# Side-chain recognition between a minibinder and endolysin

Target, endolysin: MKKNFGEYPPDLAVPLVIEHEGFRGKAYLCPAGVWTIGYGHTGGVHPDDQIDMENARQVLASDLQDVQNRLIEYLNVSVTSGQFIALMSLAFNVGVRAVSMSKLLRKLNEGDEEGAADEFLDWTKAGGKELAGLVKRRREEREYFLRGY

Starting minibinder: EKVFTAEDGIFTLYVKEEKEKEEDGSIDVDVGPNDSEDIDKNAVIFLARLVWDKEKKEWALRVFYRGKSWEYTNVKRSDDGKYLTAKPVKLIE

Predicted starting complex, target first:
Amino acid sequence: MKKNFGEYPPDLAVPLVIEHEGFRGKAYLCPAGVWTIGYGHTGGVHPDDQIDMENARQVLASDLQDVQNRLIEYLNVSVTSGQFIALMSLAFNVGVRAVSMSKLLRKLNEGDEEGAADEFLDWTKAGGKELAGLVKRRREEREYFLRGY
Amino acid sequence: EKVFTAEDGIFTLYVKEEKEKEEDGSIDVDVGPNDSEDIDKNAVIFLARLVWDKEKKEWALRVFYRGKSWEYTNVKRSDDGKYLTAKPVKLIE
């Protein structure tokens, strides 16, 4: 049931990320002022660019491969597919650096899987205040983490 | 076109959902770059909060994005209530 983090295909995390990131086929400016397209893809995006959903899924899988490559060096234990999906979704949302330094990842590496699962619920604030939309996403990610698939 | 843009330093955002006002007067809103005619479950959504600035006597919009928050000022709502316009000011970490 558990594999090295690098053995999972990044495509496995696509459905959960898509559920929360949303799609836009025409380029738009994200809140950071960066040209963005598809499922939150940045990099080489121009104002008049367009993408269909199928190509956007492929681009997302490539972006998730980058997340996986950056995150794998911080995993000292094998993980279930559900743990992989949850970690990938969290890191895509809040950044690999933040996850790499987190209590969540430390607890997972120490074998405290239930404690690690609960740490998802601590990533729900913006500007010092809890956001309901983040609570919902973190709870779903925790469910994946605990189910093991 | 009815897309999310920052032309002339002004963001136009579709209001997908507006929550009940909090005790401190702030309002959680889900916003996005899609126009009102593209409202579906797959639309891009940014989690945001309308905050009343007592000193300036104006609304600010704080948008959560990729682990960070961004503040916008000069917040105005369209006549039909479906859109907000705001001027980006700064990253709030």

All complexes described here were modelled, and the binding outcomes drawn from them are predictions rather than measurements.

## The target surface from Gly22 to Cys30

The first step put asparagine in place of the binder's Val44, a loop residue that rested against target Gly22, Phe23, Arg24 and Tyr28. With this mutation made, the parent, here the starting design, was predicted to be much the better binder. The variant could not be placed reliably on the target and was set aside. A polar amide was probably a poor substitute for a compact hydrocarbon in so enclosed a spot.

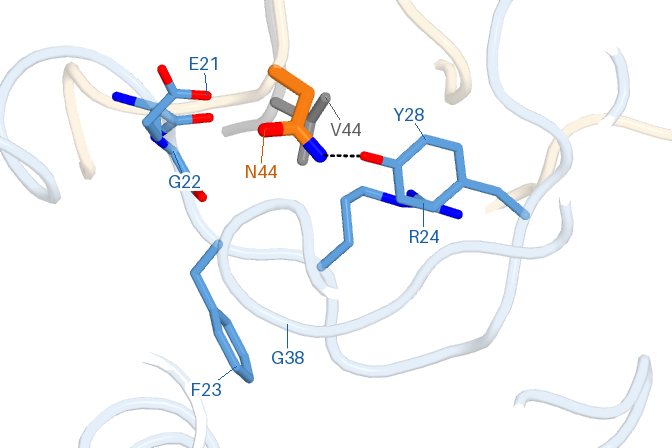
Asparagine (orange) in place of binder Val44 (gray), with target residues in blue, including Gly22, Phe23, Arg24 and Tyr28. Here and below, any dashes link polar atoms that lie close in one sampled model; the discussion ignores those that don't recur across predictions.

Next came glutamine in place of Asn34, in a binder loop that grazed target Arg24. The mutation was expected to leave the complex about as strong as before, and the parent was retained. Gln34 formed a backbone hydrogen bond to Arg24, a contact that presumably had little need of the longer side chain.

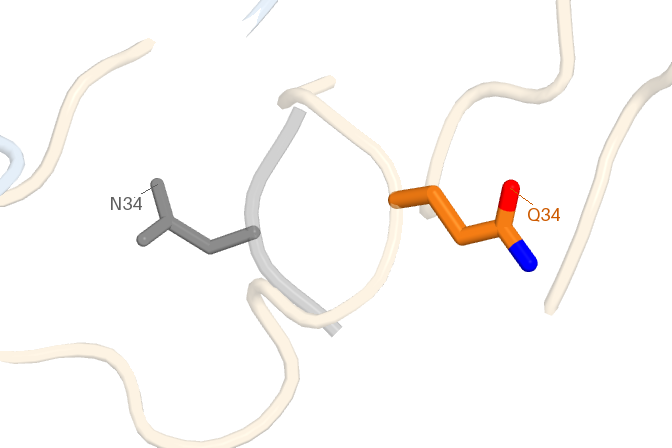
Glutamine in place of binder Asn34, with the parent laid onto the variant's pose.

Isoleucine in place of Phe4 altered a binder loop residue that lay against target Cys30. Predicted affinity seemed to stay about where it was, and the parent stood. Ile4 kept no consistent contact with the target, suggesting that the ring had contributed little.

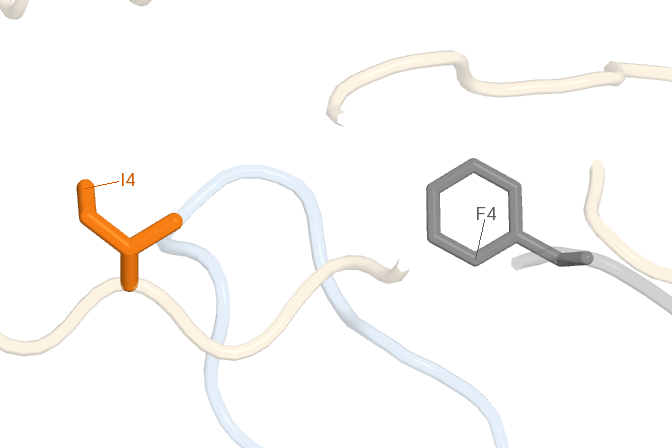
Isoleucine in place of binder Phe4, with the parent superimposed on the variant's pose.

## The target's Lys129 loop and Pro31 turn

Glutamate in place of Asp28 lengthened a side chain on the binder's second strand that had only skimmed target Glu130, Leu131 and Ala132. This variant was computed to bind better and became the parent. Glu28 lay against Leu131 and Ala132 and hydrogen-bonded to the Ala132 backbone, so the extra methylene probably brought the carboxylate within reach. Elsewhere, binder Glu22 gained a salt bridge with target Lys129, binder Ser69 bonded to the backbone of target Gly127, and binder Phe64 traded target Leu131 for Asn93.

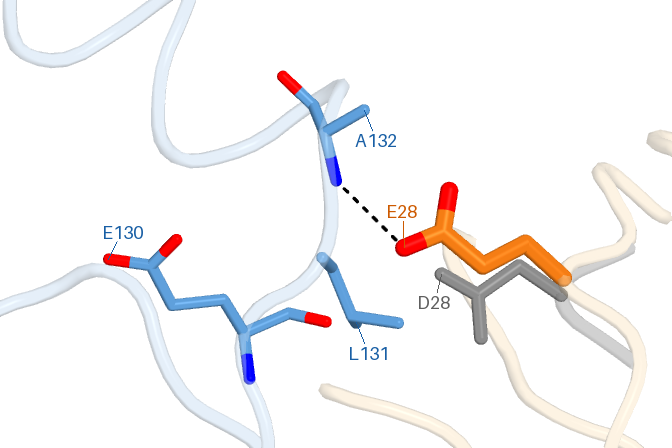
Glutamate in place of binder Asp28, beside target Glu130, Leu131 and Ala132.

The following step combined histidine in place of Tyr65 with phenylalanine in place of Tyr72. On the binder's fourth strand, Tyr65 had covered target Cys30, Pro31 and Ala32, while Tyr72, on the fifth, had just brushed Cys30 and Pro31. The pair was predicted to benefit binding relative to the parent, and both mutations were carried forward. His65 kept Cys30 and Pro31, and Phe72 settled against Pro31, although binder Asp38 lost a salt bridge with target Arg24. Aromatic rings associate well with proline, and the smaller side chains may have fitted around it more easily, but neither mutation was tested alone.

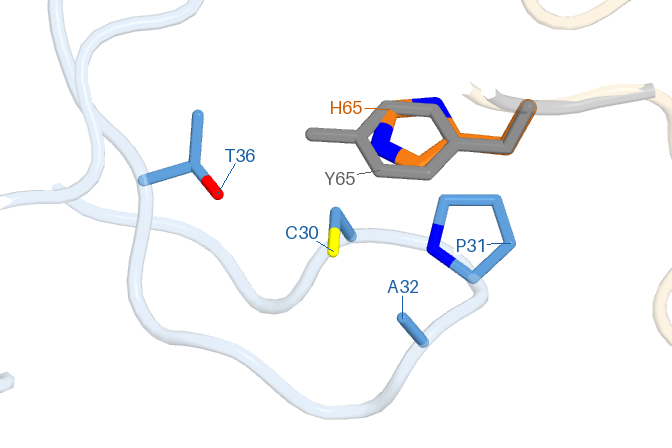
Histidine in place of binder Tyr65, with target Cys30, Pro31, Ala32 and Thr36.

Tyrosine in place of Glu28 was then paired with tyrosine in place of Arg62. The binder's Glu28 had engaged target Leu131 and Ala132, whereas Arg62, on the fourth strand, scarcely reached target Gly127. Relative to the parent, the pair made the predicted interaction far weaker and was dropped. The binder's new Tyr28 leaned on target Lys129 instead, and Tyr62 found no lasting partner. Binder Asp24 lost its salt bridge to Lys129, and binder Arg49 also parted from that lysine. Losing the Glu28 hydrogen bond and disturbing the lysine's surroundings could explain the decline, though each mutation's share was unknown.

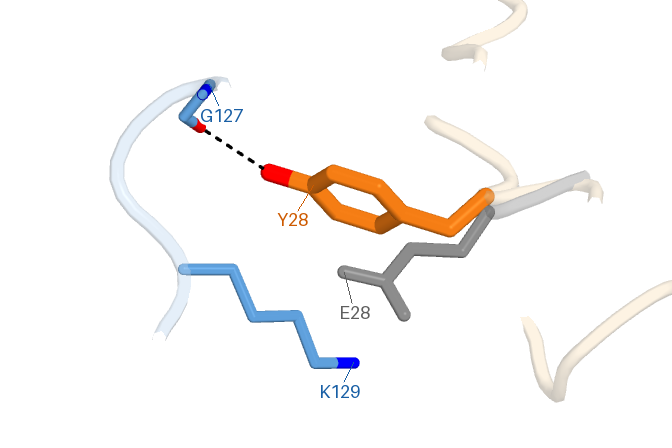
Tyrosine in place of binder Glu28, near target Gly127 and Lys129, with the parent laid onto the variant's pose.

Histidine in place of Phe46 changed a ring on the binder's third strand that spanned target Tyr28 and Pro31. Set against this variant, the parent was predicted to be the better binder, and it was kept. His46 still met Pro31 but no longer Tyr28. Bridging both target rings appeared to call for the larger, less polar phenyl group.

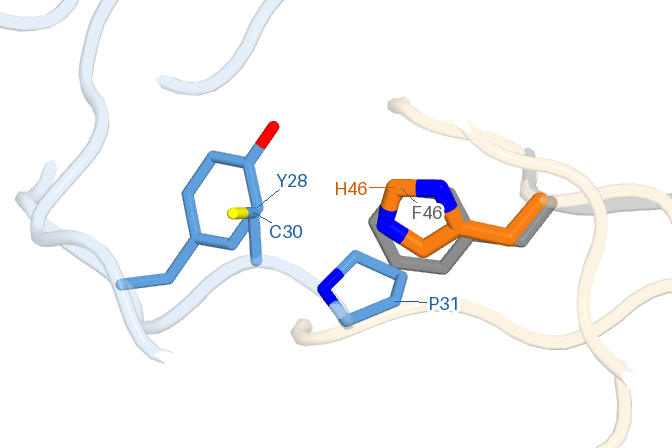
Histidine in place of binder Phe46, with target Tyr28, Cys30 and Pro31.

On the same binder strand, proline in place of Leu47 replaced a side chain that touched Gly133 and Leu134 in a target helix. The mutation was expected to leave the strength of the complex essentially unchanged and was not adopted. Pro47 met target Leu131 and Leu134, while binder Val44 gained contact with target Gly22 and binder Phe64 lost target Ala126. One set of nonpolar contacts had apparently stood in for another.

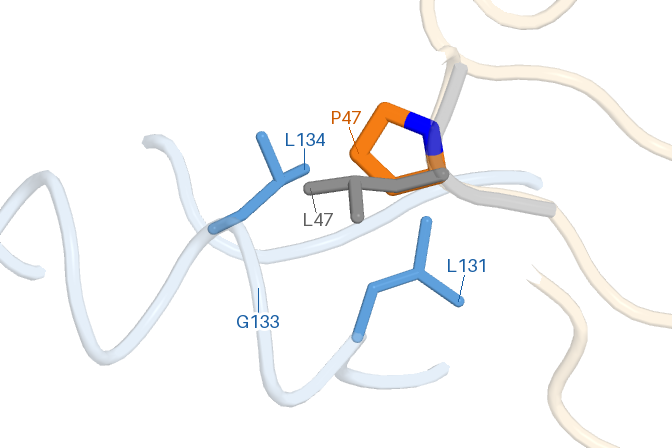
Proline in place of binder Leu47, beside target Leu131, Gly133 and Leu134.

Phenylalanine in place of Trp70 shrank a residue on the binder's fifth strand that sat against target Pro31 and Ala32. This appeared to leave modelled affinity much where it was, so the parent remained. Phe70 touched the same residues, implying that a single ring sufficed here.

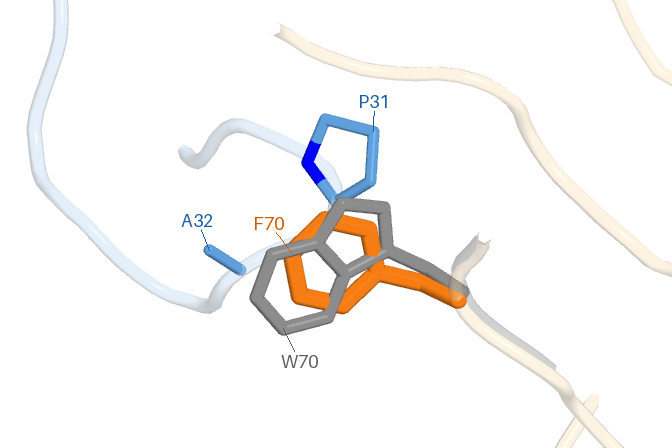
Phenylalanine in place of binder Trp70, with target Pro31 and Ala32.

## The binder's loops and their surroundings

Alanine in place of Val89 trimmed a binder loop residue that had no regular contact with the target. The alanine variant was predicted to bind better and took over as parent. Ala89 only brushed target Pro31, while binder Glu93 came to rest on target Gly127 and binder Phe64 lost contact with target Ala126. A small adjustment of the binder was conceivable, but these contacts did not clearly explain the gain.

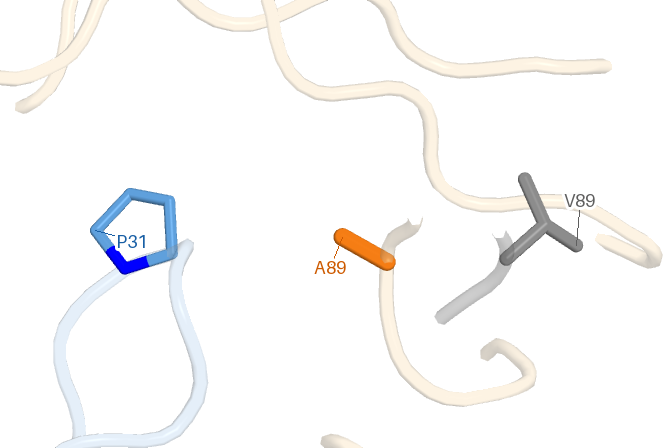
Alanine in place of binder Val89, near target Pro31.

Another step joined leucine in place of Val44 with valine in place of Gly67, both in binder loops. Val44 had nestled among target Gly22, Phe23, Arg24 and Tyr28, and Gly67 had shared a main-chain hydrogen bond with target Asn93. The combination was predicted to be highly detrimental to binding, and the parent was kept. No dependable binding arrangement emerged. Leucine may have been too bulky, or valine may have resisted a backbone conformation open to glycine, but the effects could not be separated.

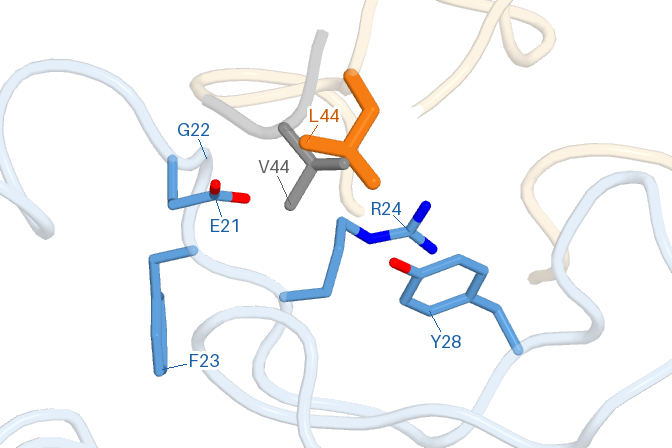
Leucine in place of binder Val44, with target Glu21, Gly22, Phe23, Arg24 and Tyr28.

Aspartate in place of Glu1 shortened the binder's amino-terminal residue, which had no persistent partner on the target. The mutation made the computed interaction far weaker than the parent's and was rejected. Asp1 likewise lacked a steady partner, so the contacts offered no explanation.

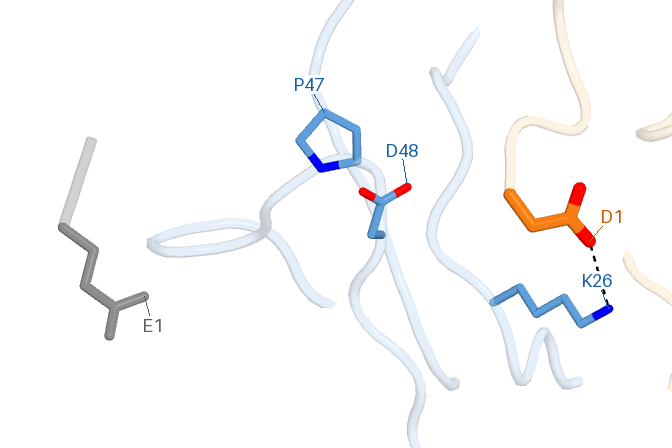
Aspartate in place of binder Glu1, with target Lys26, Pro47 and Asp48 and the parent laid onto the variant's pose.

Alanine in place of Asp40 removed a charge from a binder loop position that did not consistently touch the target. With this mutation, the variant was predicted roughly to match the parent, which stayed in place. Ala40 was similarly unengaged, and the charge probably mattered little to recognition.

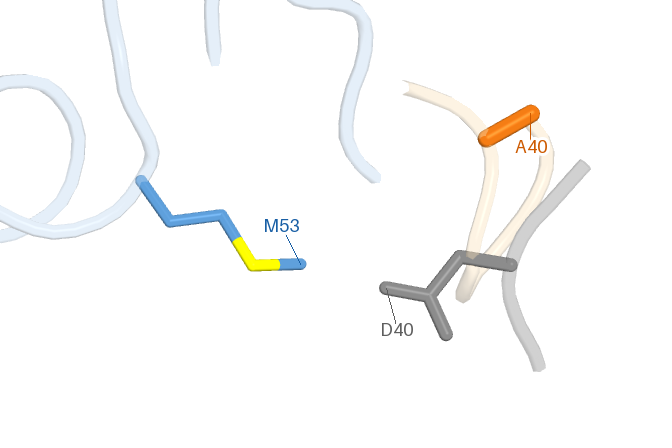
Alanine in place of binder Asp40, with target Met53.

Aspartate in place of Asn42 was tried together with lysine in place of Phe64. From its binder loop, Asn42 had hydrogen-bonded to the backbone of target Ile18 and paired its main chain with that of Phe23. Phe64, on the binder's fourth strand, had pressed against target Asn93 and Leu134. The mutations were expected to weaken the complex greatly and were discarded. The variant had no reliable modelled placement. Aspartate lacks the amide's hydrogen-bond donor, and lysine would bring charge beside a leucine, so either or both could have been responsible.

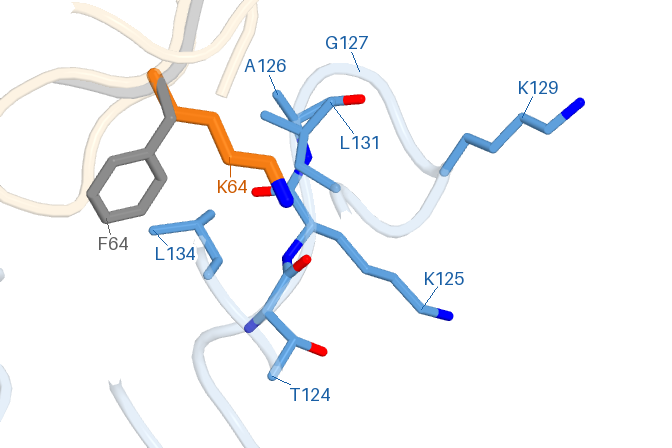
Lysine in place of binder Phe64, with the variant laid onto the parent's pose near target residues including Ala126, Lys129, Leu131 and Leu134.

Glutamine in place of Asn42 lengthened the same binder residue, the partner of target Ile18 and Phe23, while retaining its amide. It made the predicted interaction neither appreciably stronger nor weaker, and the parent was retained. Gln42 preserved both bonds, added one to the backbone of target Glu19 and touched Gly22. Binder Phe46 also reached target Cys30, and binder Leu47 reached target Leu131. The site seemed to accept either amide, with the added contacts perhaps offset by the cost of ordering a longer side chain.

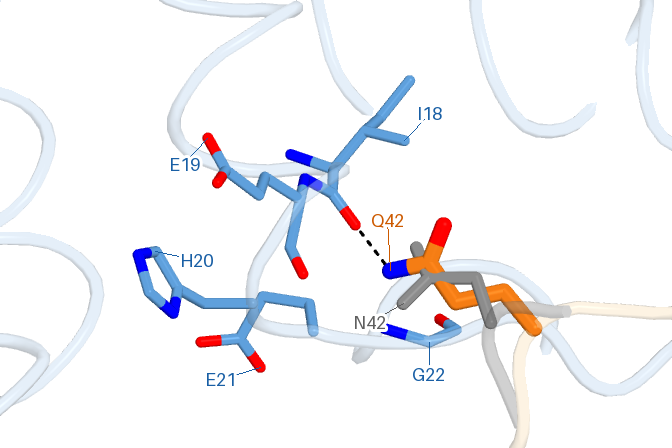
Glutamine in place of binder Asn42, beside target Ile18 through Gly22.

## The interface as a whole

The best design carried glutamate in place of Asp28, histidine in place of Tyr65, phenylalanine in place of Tyr72 and alanine in place of Val89. It was predicted to bind far better than the starting design, and its interface was modelled with confidence.

Its sequence: EKVFTAEDGIFTLYVKEEKEKEEDGSIEVDVGPNDSEDIDKNAVIFLARLVWDKEKKEWALRVFHRGKSWEFTNVKRSDDGKYLTAKPAKLIE

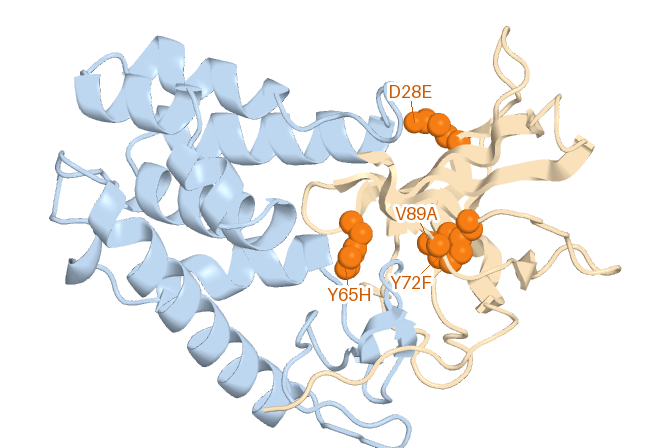
The whole final complex, with endolysin pale blue, the binder pale orange and the side chains that differ from the start as orange spheres.

Along the target's Ile18 to Tyr28 stretch, the predictions favored a compact valine at binder position 44 and an amide of either length at 42 to bond with the target backbone. Around target Pro31 they favored a cluster of binder rings: phenylalanine at 46, histidine at 65 together with phenylalanine at 72, and either tryptophan or phenylalanine at 70. Alanine was preferred to valine at nearby binder position 89.

On the target's Lys129 to Leu134 surface, the predictions favored glutamate at binder position 28, long enough to reach the Ala132 backbone, and accepted leucine or proline at 47. The best model also paired binder Glu22 and Asp24 with target Lys129.

The predictions argued against the more polar asparagine at binder position 44 and histidine at 46, and, for no evident reason, against aspartate at 1. They also disfavored three combinations whose members were never tested singly: tyrosines at 28 and 62, leucine at 44 with valine at 67, and aspartate at 42 with lysine at 64.